# Reading an antibody interface on DJ1C

The starting design was an antibody Fv that sat across a patch of loops and short helices on DJ-1 homolog C (DJ1C) from Arabidopsis thaliana. Every structure and outcome here reflects a computer prediction of the interface, and none was measured in a laboratory.

Target sequence: KKVLVPIGYGTEEIEAVVLVDVLRRAGADVTVASVEQKLEVEGSSGTRLLADVLISKCADQVYDLVALPGGMPGAVRLRDCEILEKIMKRQAEDKRLYGAISMAPAITLLPWGLLTRKRTTGHPAFFGKLPTFWAVKTNIQISGELTTSRGPGTSFQFALSLAEQLF

Starting design: VH: EVQLVQSGAEVKKPGASVKVSCKASGYTFTSYYIHWVRQAPGQGLEWIGGINPSSGYTFYRRKFQGRVTMTADTSTSTVYMELSSLRSEDTAVYYCAREPYYDSGWDYWGQGTLVTVSS VL: DVQVTQSPSSLSASVGDRVTITCRSSQSLLYSSGKTYLSWYLHKPGKAPQLLIYYVSNRFSGVPDRFSGSGSGTDFTLTISSLQPEDFATYYCQQYYETPYTFGQGTKVEIK

Structure prediction before any mutation:
């Protein structure tokens, strides 16, 4: 099973590292890809993370799961990456799994149009930006191929839910 | 001073495999991607895939997925590309090339390795 | 997949001529960082390709000033201001914005 976890400047470290660690322990082939122009990126709390590759090298790969960490400005850096947007739209169109935690549902997925008719949760501070009738306040929300979660405190639950869906 | 030196020409039968080496010198091996590109007779350049030697991460062009394997040996600063289930249309000169991790162009290339696939 | 198309496929020229080769991409090669991922290579038979230009217009170290690159978004040009005997070769543009990385079909520059 192939998984993509993109990261950028200001990515939430807990959310990213827990995703990678849990999914790799579950047996997934996890690629950490930087959307920046270098492999080393600084997370939202100053942690330096080293990606496996730049996102440009991931453009034509097929992933069983693409999982987005949150963080500010991390979620914005992901949103602004056209390559990642194309990967995610293809993921959704092909009905393959994707997930977003914390700020990523509202900041990253919503502008891409990937929350249409999907029950969604997200970071409390950004919950009001989600579509009113589709927003829910659960720790984990699965809506078809989309899984969303709230923040660093739900990172393990989020990653374990994704691992269960992959295997 | 930067050099990429490839292994010698190979003649193979259809269905066989070939493994081409690319030995790097004169730079920090784990700071650059290595790509493989081929040129069939009378054709242009075709990208096959690449590898990040520091992490071992590989990224292959889809048409080669399942037939190509790239590996790196950091102790000898050498990248290998193995292509299996060879066909006559795989006859080409195969080049390795390096790319900086911050992607400012593929600046140094190996001399090329001719692989001939004939019955 | 991102396609890049070169024009012309071949040309004949004399030493001293100004030569222009165009490359068109099927999508923008401008990344959110502000960099545009288009390069040019020179290739002679029996030799390895040689990098001439990266990021549209940046000459690689040691490349003579007669080589220049220009363009934006989807339309790019390599210009050789005064062709020299060593410049008779095949020239390739390459997009390296995203995989699969692709080269133009090549432009062969021949002696008239």
């Amino acid at each position: 099973k192939k998984v993509l976890v993109p990261i950028g400047y200001g990515t939430e470290e807990i959310e990213a590292v827990v995703l990678v660690d849990v999914l790799r322990r579950a047996g997934a082939d996890v690629t950490v890809a930087s959307v920046e122009q270098k492999l080393e990126v600084e997370g939202s709390s100053g942690t330096r993370l080293l990606a496996d590759v730049l996102i440009s090298k991931c453009a034509d790969q097929v992933y069983d799961l693409v999982a987005l960490p949150g963080g500010m400005p991390g979620a914005v850096r992901l949103r602004d990456c056209e390559i990642l947007e194309k990967i995610m739209k293809r993921q959704a169109e092909d009905k393959r799994l994707y997930g977003a935690i914390s700020m990523a549902p509202a900041i990253t997925l919503l502008p891409w149009g990937l929350l249409t008719r999907k029950r969604t949760t997200g970071h409390p501070a950004f919950f009001g930006k989600l579509p009113t009738f589709w927003a829910v306040k659960t720790n984990i929300q699965i809506s078809g191929e989309l899984t969303t979660s709230r923040g660093p405190g739900t990172s393990f639950q989020f990653a374990l839910s994704l691992a269960e869906q992959l295997f | 001073e930067v050099q990429l030196v490839q292994s010698g020409a190979e003649v193979k039968k259809p269905g066989a495999s070939v493994k081409v080496s690319c030995k790097a010198s004169g730079y920090t091996f784990t700071s650059y991607y290595i790509h493989w590109v081929r040129q069939a007779p009378g054709q242009g350049l075709e990208w096959i895939g690449g590898i990040n030697p520091s992490s071992g991460y590989t990224f292959y062009r889809r048409k080669f997925q399942g037939r190509v394997t790239m590996t790196a040996d950091t102790s000898t600063s050498t990248v290998y590309m193995e292509l299996s289930s060879l066909r006559s249309e795989d006859t080409a000169v195969y080049y390795c090339a390096r790319e900086p991790y911050y992607d400012s162009g593929w600046d140094y290339w190996g001399q090329g390795t001719l692989v001939t696939v004939s019955s | 997949d991102v396609q890049v198309t070169q024009s012309p496929s071949s040309l004949s020229a004399s030493v001293g001529d100004r030569v222009t080769i165009t490359c068109r991409s099927s999508q923008s090669l401008l990344y959110s960082s502000g960099k545009t991922y288009l390069s040019w290579y020179l290739h002679k038979p029996g030799k390895a390709p040689q990098l001439l230009i990266y990021y549209v217009s940046n000459r690689f170290s040691g490349v003579p000033d007669r080589f220049s690159g220009s363009g934006s978004g989807t339309d790019f040009t390599l210009t050789i201001s005064s062709l020299q005997p060593e410049d008779f070769a095949t020239y390739y543009c390459q997009q390296y914005y995203e995989t699969p990385y692709t080269f133009g079909q090549g432009t062969k520059v021949e002696i008239k």

Numbering is sequential along each chain, with no antibody scheme applied. Binder residues carry VH or VL, and all others belong to the target.

Target Lys57 lay at the centre of the site. It formed a salt bridge with VH Glu99, lay against the rings of VH Tyr33 and VH Phe59, and hydrogen bonded to VL Tyr101. VL Thr99 held the target backbone at Ser56, Lys57 and Ala59. On one flank, CDR-H2 covered Thr31, Asp52 and Val53. On the other, CDR-L1 and CDR-L3 reached Gln37 and the helix bearing Glu82, Ile83 and Lys86.

Each mutant was built on the best design so far, called the incumbent, and compared with it.

## CDR-H3 and the nearby VL loops

VH Pro100→Asp + VL Tyr55→Glu gave a slight predicted loss. VH position 100 had no stable contact with the target as either residue. In CDR-L2, VL Tyr55 had grazed Gln37, and the glutamate found no lasting partner. Removing a proline may have loosened CDR-H3, but the contacts explain little, and neither edit was kept.

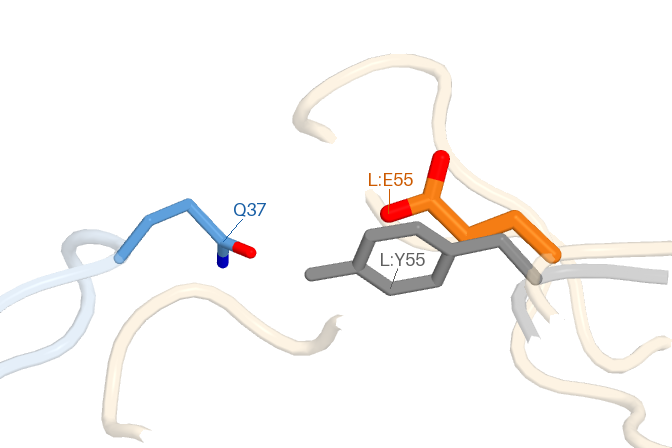
VL Tyr55→Glu near target Gln37, with the old side chain in gray, the new one in orange and the target in blue. Dashes in these pictures mark polar contacts in a single prediction; the text goes by what most predictions agree on, which may be fewer bonds.

With VH Asp103→Glu + VL Tyr55→Glu, predicted binding was stronger. VH Asp103 had only brushed Gln37 and Leu54. Glutamate, longer by a methylene group, rested against Leu54, hydrogen bonded to Ser56 and formed a salt bridge with Lys57. VL Glu55 again had no steady partner, while VL Lys35 replaced VL Tyr37 in bonding to Gln37. Bringing another carboxylate to Lys57 is a plausible cause of the gain, although neither edit was tested alone. This mutant became the incumbent.

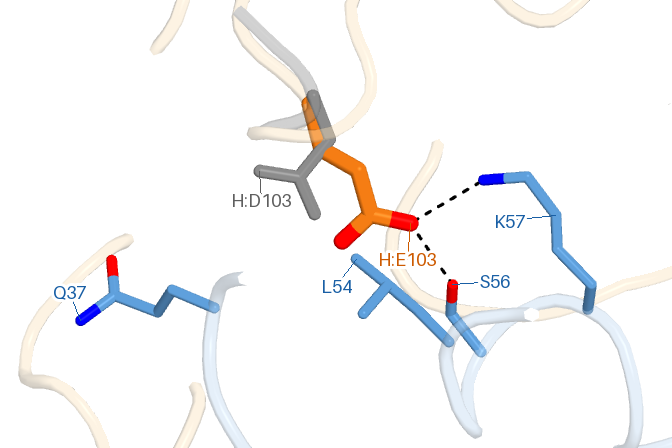
VH Asp103→Glu beside target Gln37, Leu54, Ser56 and Lys57.

VH Glu99→Tyr + VL Ser32→Glu produced a large predicted loss and was discarded. VH Glu99 had paired with Lys57, and VL Ser32 had lightly touched Asp80. The mutant could not be placed on the target with confidence, so its new contacts are unknown. A bulky neutral ring cannot supply the salt bridge, and a glutamate near Asp80 could be repelled. Either or both may have mattered.

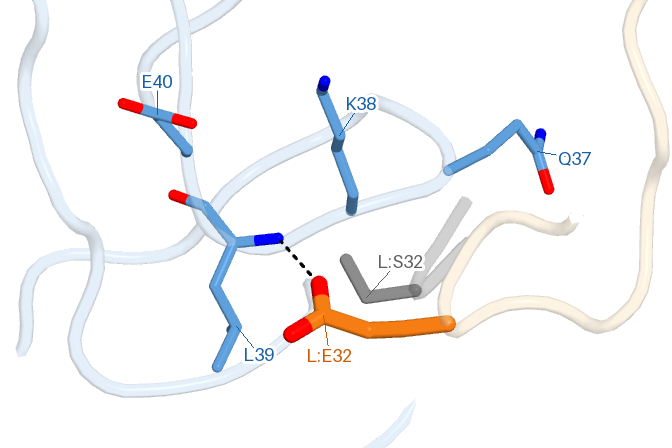
VL Ser32→Glu, with the old binder overlaid on the new pose and target Gln37, Lys38, Leu39 and Glu40 drawn.

VH Glu103→Asp + VL Thr36→Asn brought a predicted gain. The restored aspartate sat differently than it had at the start. It kept the glutamate's bonds to Ser56 and Lys57, and it exchanged contact with Leu54 for packing and hydrogen bonding with Gln37. VL position 36 made no stable contact before or after.

Elsewhere, VH Tyr57 settled against Asp52, VH Phe59 against Val53 and VH Tyr102 against Gln37, while VH Ser55, VH Arg62 and VL Tyr31 lost hydrogen bonds to the target backbone. Since aspartate could now reach Lys57, the surrounding loops probably mattered more than the acid's length, and VL Asn36 may have helped to arrange them. The new incumbent differed from the start by VL Glu55 and VL Asn36.

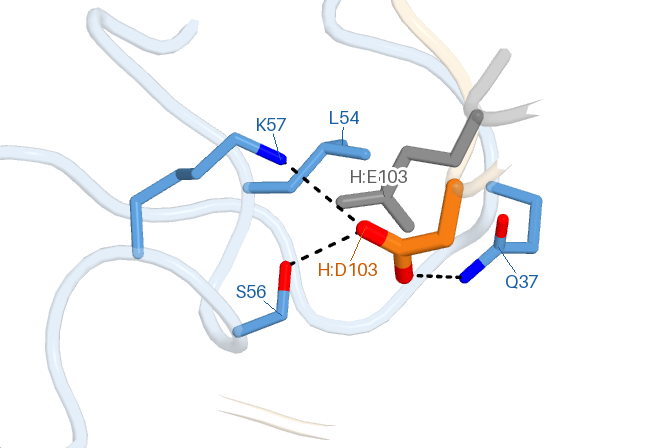
VH Glu103→Asp among target Gln37, Leu54, Ser56 and Lys57.

## The charged residues from Lys57 to Lys86

VL Gln27→Glu + VL Ser32→Lys left predicted binding essentially unchanged, and the incumbent stayed. At VL position 27, a hydrogen bond to Lys86 became a salt bridge. VL Lys32 retained the serine's backbone hydrogen bond to Glu82 and also leaned on that residue. Around Asp60, VH Arg62 gained contact, VL Thr99 lost a hydrogen bond, and the like charge of VL Asp1 came close. These shifts may have cancelled, or each may have been minor.

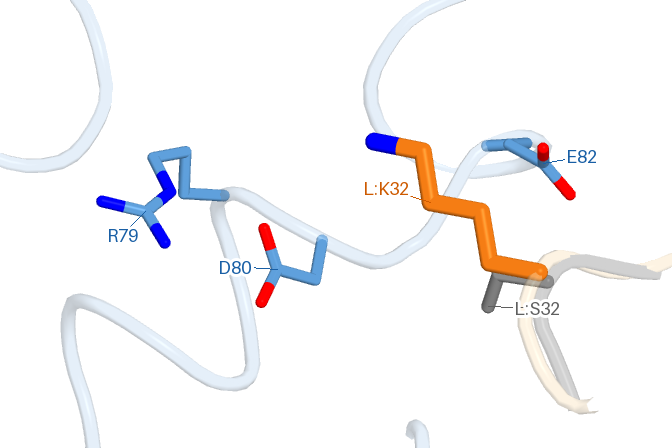
VL Ser32→Lys next to target Arg79, Asp80 and Glu82.

Predicted binding was far weaker for VH Glu99→Asp + VL Glu98→Tyr, which was dropped. In the incumbent, VH Glu99 paired with Lys57, while VL Glu98 paired with Lys86 and lay against Ala59. No reliable binding arrangement emerged for the mutant. The shorter aspartate may have fallen short of Lys57, and tyrosine removed the charge facing Lys86. Both mutants that altered VH Glu99 fared badly, which suggests that it matters, but each carried another edit that could share the blame.

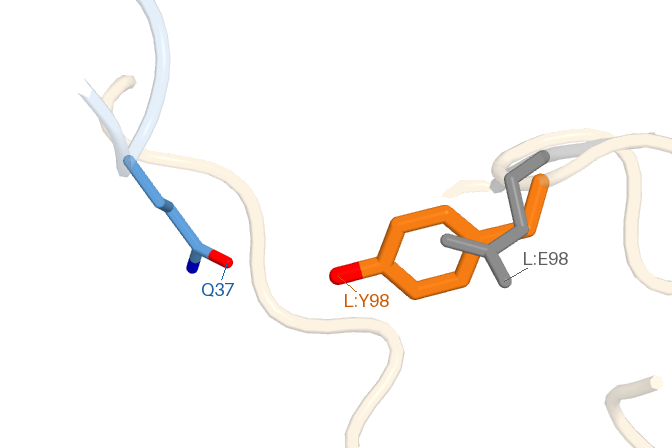
VL Glu98→Tyr, with the old binder superimposed on the new pose and target Gln37 drawn.

On its own, VL Gln27→Glu made no appreciable difference to the prediction and was not retained. The salt bridge to Lys86 again replaced a hydrogen bond. VH Gln65 gained a bond to Gln61, and VH Tyr33 lost its packing with Val53. A charge pair at the edge of an interface often barely repays the cost of shedding water, and Lys86 already had an acidic partner in VL Glu98, which may explain the flat result.

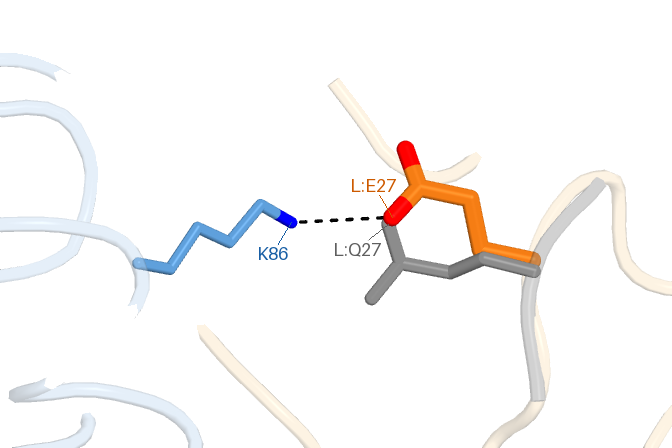
VL Gln27→Glu facing target Lys86.

VL Ser32→Lys alone was predicted to bind about as well as the incumbent, which remained in place. The lysine kept the backbone bond to Glu82, packed against it and reached Asp80 to form a salt bridge. Restraining a long, flexible side chain may have cost as much as the pairing returned. An added salt bridge therefore need not improve a design.

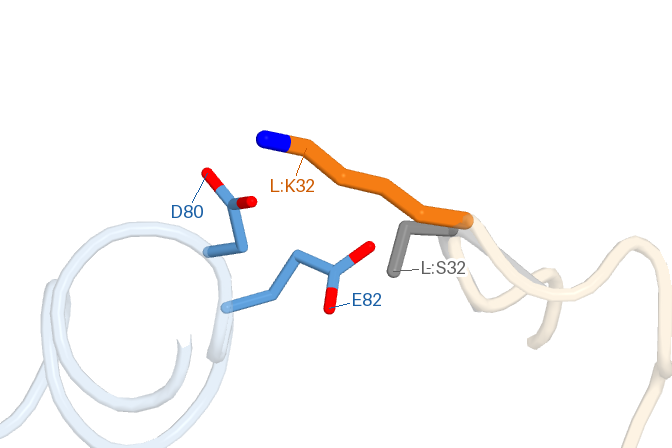
VL Ser32→Lys alongside target Asp80 and Glu82.

## CDR-L1 and the VH framework

VL Tyr31→Arg yielded a predicted gain and was carried into a new incumbent. The tyrosine had rested on Ile83, whereas the arginine made only glancing contact with Gln37, Ser56, Glu82 and Ile83. As the sole edit it earns the credit, but those contacts do not explain the gain. One possibility is that a positive charge at this spot suited the acidic surface around Glu82 without needing a fixed salt bridge.

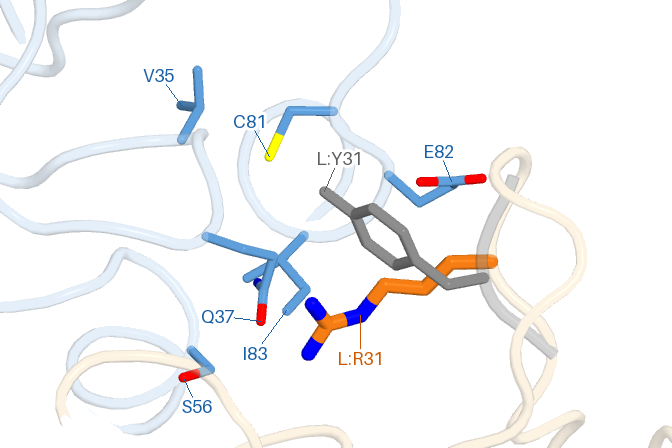
VL Tyr31→Arg amid target Val35, Gln37, Ser56, Cys81, Glu82 and Ile83.

VL Arg31→Tyr + VL Ser33→Tyr + VL Asn36→Thr weakened predicted binding and was set aside. VL Tyr31 returned to Ile83, and VL Tyr97 regained a hydrogen bond to Glu82. VL positions 33 and 36 had no lasting contact in either form. The loss agrees with the earlier preference for VL Arg31, although the other edits could have contributed.

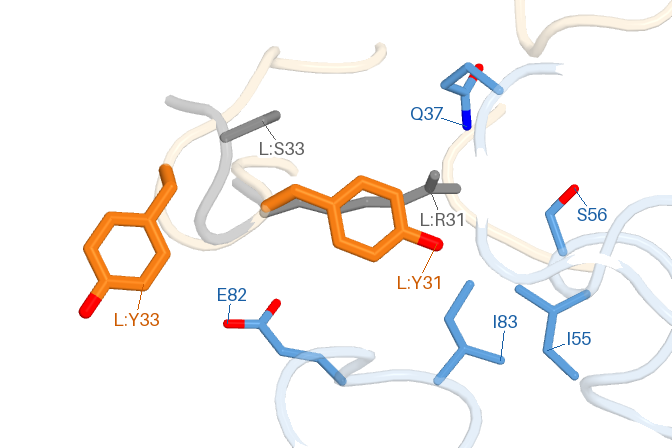
VL Arg31→Tyr + VL Ser33→Tyr near target Gln37, Ile55, Ser56, Glu82 and Ile83.

A slight predicted loss followed VH Arg61→Asn + VL Asn36→Thr, so the incumbent stood. The framework arginine had skimmed Asp60, and its replacement made no stable contact. VL position 36 still had no steady partner. Weaker attraction to Asp60 or a subtle change in the shape of CDR-L1 could account for the result, and this pairing cannot separate them.

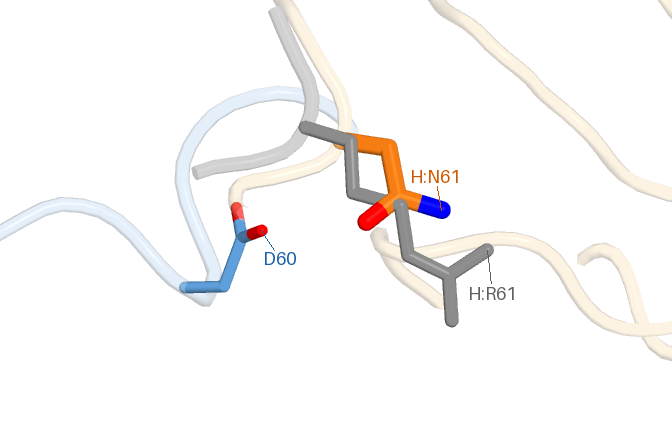
VH Arg61→Asn near target Asp60.

## CDR-L3 and CDR-H1 around Ser56 and Lys57

VH His35→Gln + VL Tyr97→Trp + VL Tyr101→Ser led to a large predicted loss and was not kept. VH position 35 touched Lys57 only lightly as either residue. VL Trp97 preserved the tyrosine's contact with Ile83 and added packing and a backbone hydrogen bond to Ser56. VL Tyr101 had bonded to Ser56 and Lys57 while lying against the lysine, and the small serine did none of this.

CDR-H2 contacts also shifted, with VH Tyr57 trading its hydrogen bond to Thr31 for one to Tyr63, and VH Asp103 lost its backbone bond to Gln37. Removing the aromatic wall beside Lys57 seems the likeliest cause, though the bulkier tryptophan may also have disturbed the fit.

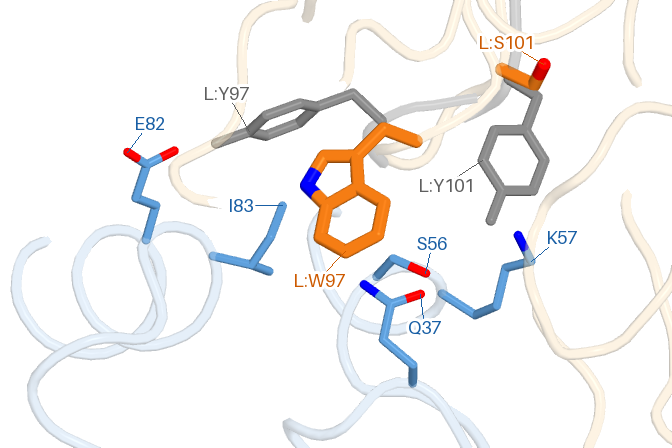
VL Tyr97→Trp + VL Tyr101→Ser with target Gln37, Ser56, Lys57, Glu82 and Ile83.

For VL Arg31→Tyr + VL Asn36→Thr + VL Thr99→Ile, predicted binding was weaker, and the incumbent held. VL Tyr31 bonded to the Val35 backbone and lay against Gln37, Cys81 and Ile83, while VL position 36 again lacked a stable contact. VL Ile99 kept the backbone-to-backbone bond with Ser56 and packed against Lys57, Ala59 and Gln61. Without threonine's hydroxyl, however, it lost the side-chain bonds to Asp60 and to the backbone of Ser56 and Lys57.

Among other shifts, VL Tyr37 and VL Tyr97 gained hydrogen bonds, VH Tyr57 loosened its hold, and VL Asp1 approached the like-charged Asp60. Putting hydrocarbon against polar backbone groups was plausibly costly, but the loss of VL Arg31 could also explain the outcome.

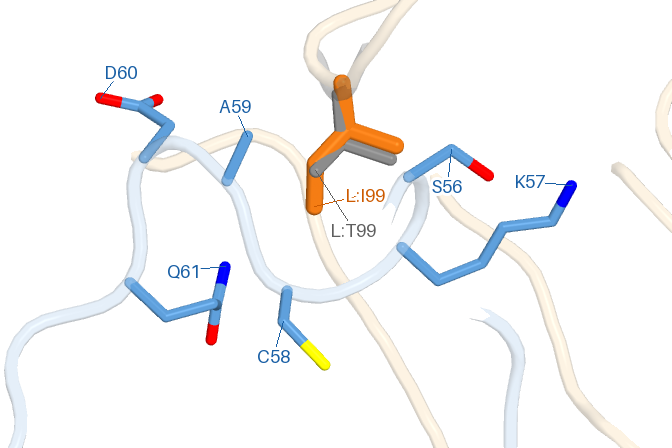
VL Thr99→Ile against target Ser56, Lys57, Cys58, Ala59, Asp60 and Gln61.

VH His35→Gln by itself left predicted binding about level and was not adopted. Glutamine, like histidine, only grazed Lys57. VH Gln65 gained a hydrogen bond to Gln61, and VL Tyr101 lost its bond to Ser56. This points to VL Tyr97→Trp, VL Tyr101→Ser or both as the source of the large loss when they accompanied this edit.

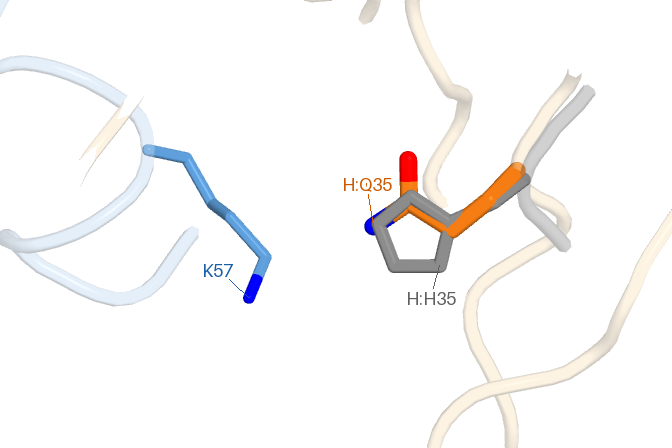
VH His35→Gln beside target Lys57.

## The interface as a whole

The best design was the incumbent established by VL Tyr31→Arg. It differed from the start by VL Tyr31→Arg + VL Thr36→Asn + VL Tyr55→Glu. Its interface was modelled with confidence, and its predicted binding was far stronger than that of the starting design, even though none of the changed side chains made firm contact with the target.

Final design: VH: EVQLVQSGAEVKKPGASVKVSCKASGYTFTSYYIHWVRQAPGQGLEWIGGINPSSGYTFYRRKFQGRVTMTADTSTSTVYMELSSLRSEDTAVYYCAREPYYDSGWDYWGQGTLVTVSS VL: DVQVTQSPSSLSASVGDRVTITCRSSQSLLRSSGKNYLSWYLHKPGKAPQLLIYEVSNRFSGVPDRFSGSGSGTDFTLTISSLQPEDFATYYCQQYYETPYTFGQGTKVEIK

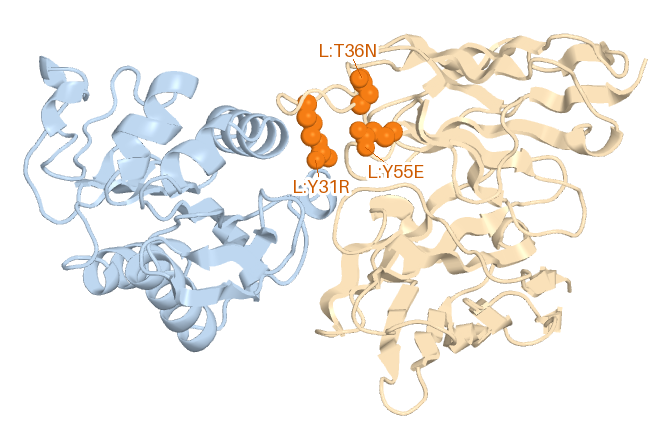
The final complex, with the target in pale blue, the binder in pale orange, and the side chains of VL Arg31, VL Asn36 and VL Glu55 as orange spheres.

The predictions favor a binder that surrounds Lys57 with acids and aromatic rings: glutamate at VH 99, a well-placed carboxylate at VH 103 that also reaches Ser56, and the rings of VH Tyr33, VH Phe59 and VL Tyr101. Around this centre, the favored design used a small hydroxyl side chain at VL 99 to bond to the target backbone, an acid at VL 98 for Lys86, and tyrosines at VH 57 and VL 97 to cover Val53 and Ile83. In CDR-L1, the predictions prefer arginine to tyrosine at VL 31 and, less certainly, asparagine to threonine at VL 36.

They argue against replacing VH Glu99 or VL Glu98, shrinking VL Tyr101 or removing the hydroxyl of VL Thr99, though each warning rests on combined edits. Extra salt bridges at the rim, from VL 27 or VL 32, offered no predicted benefit.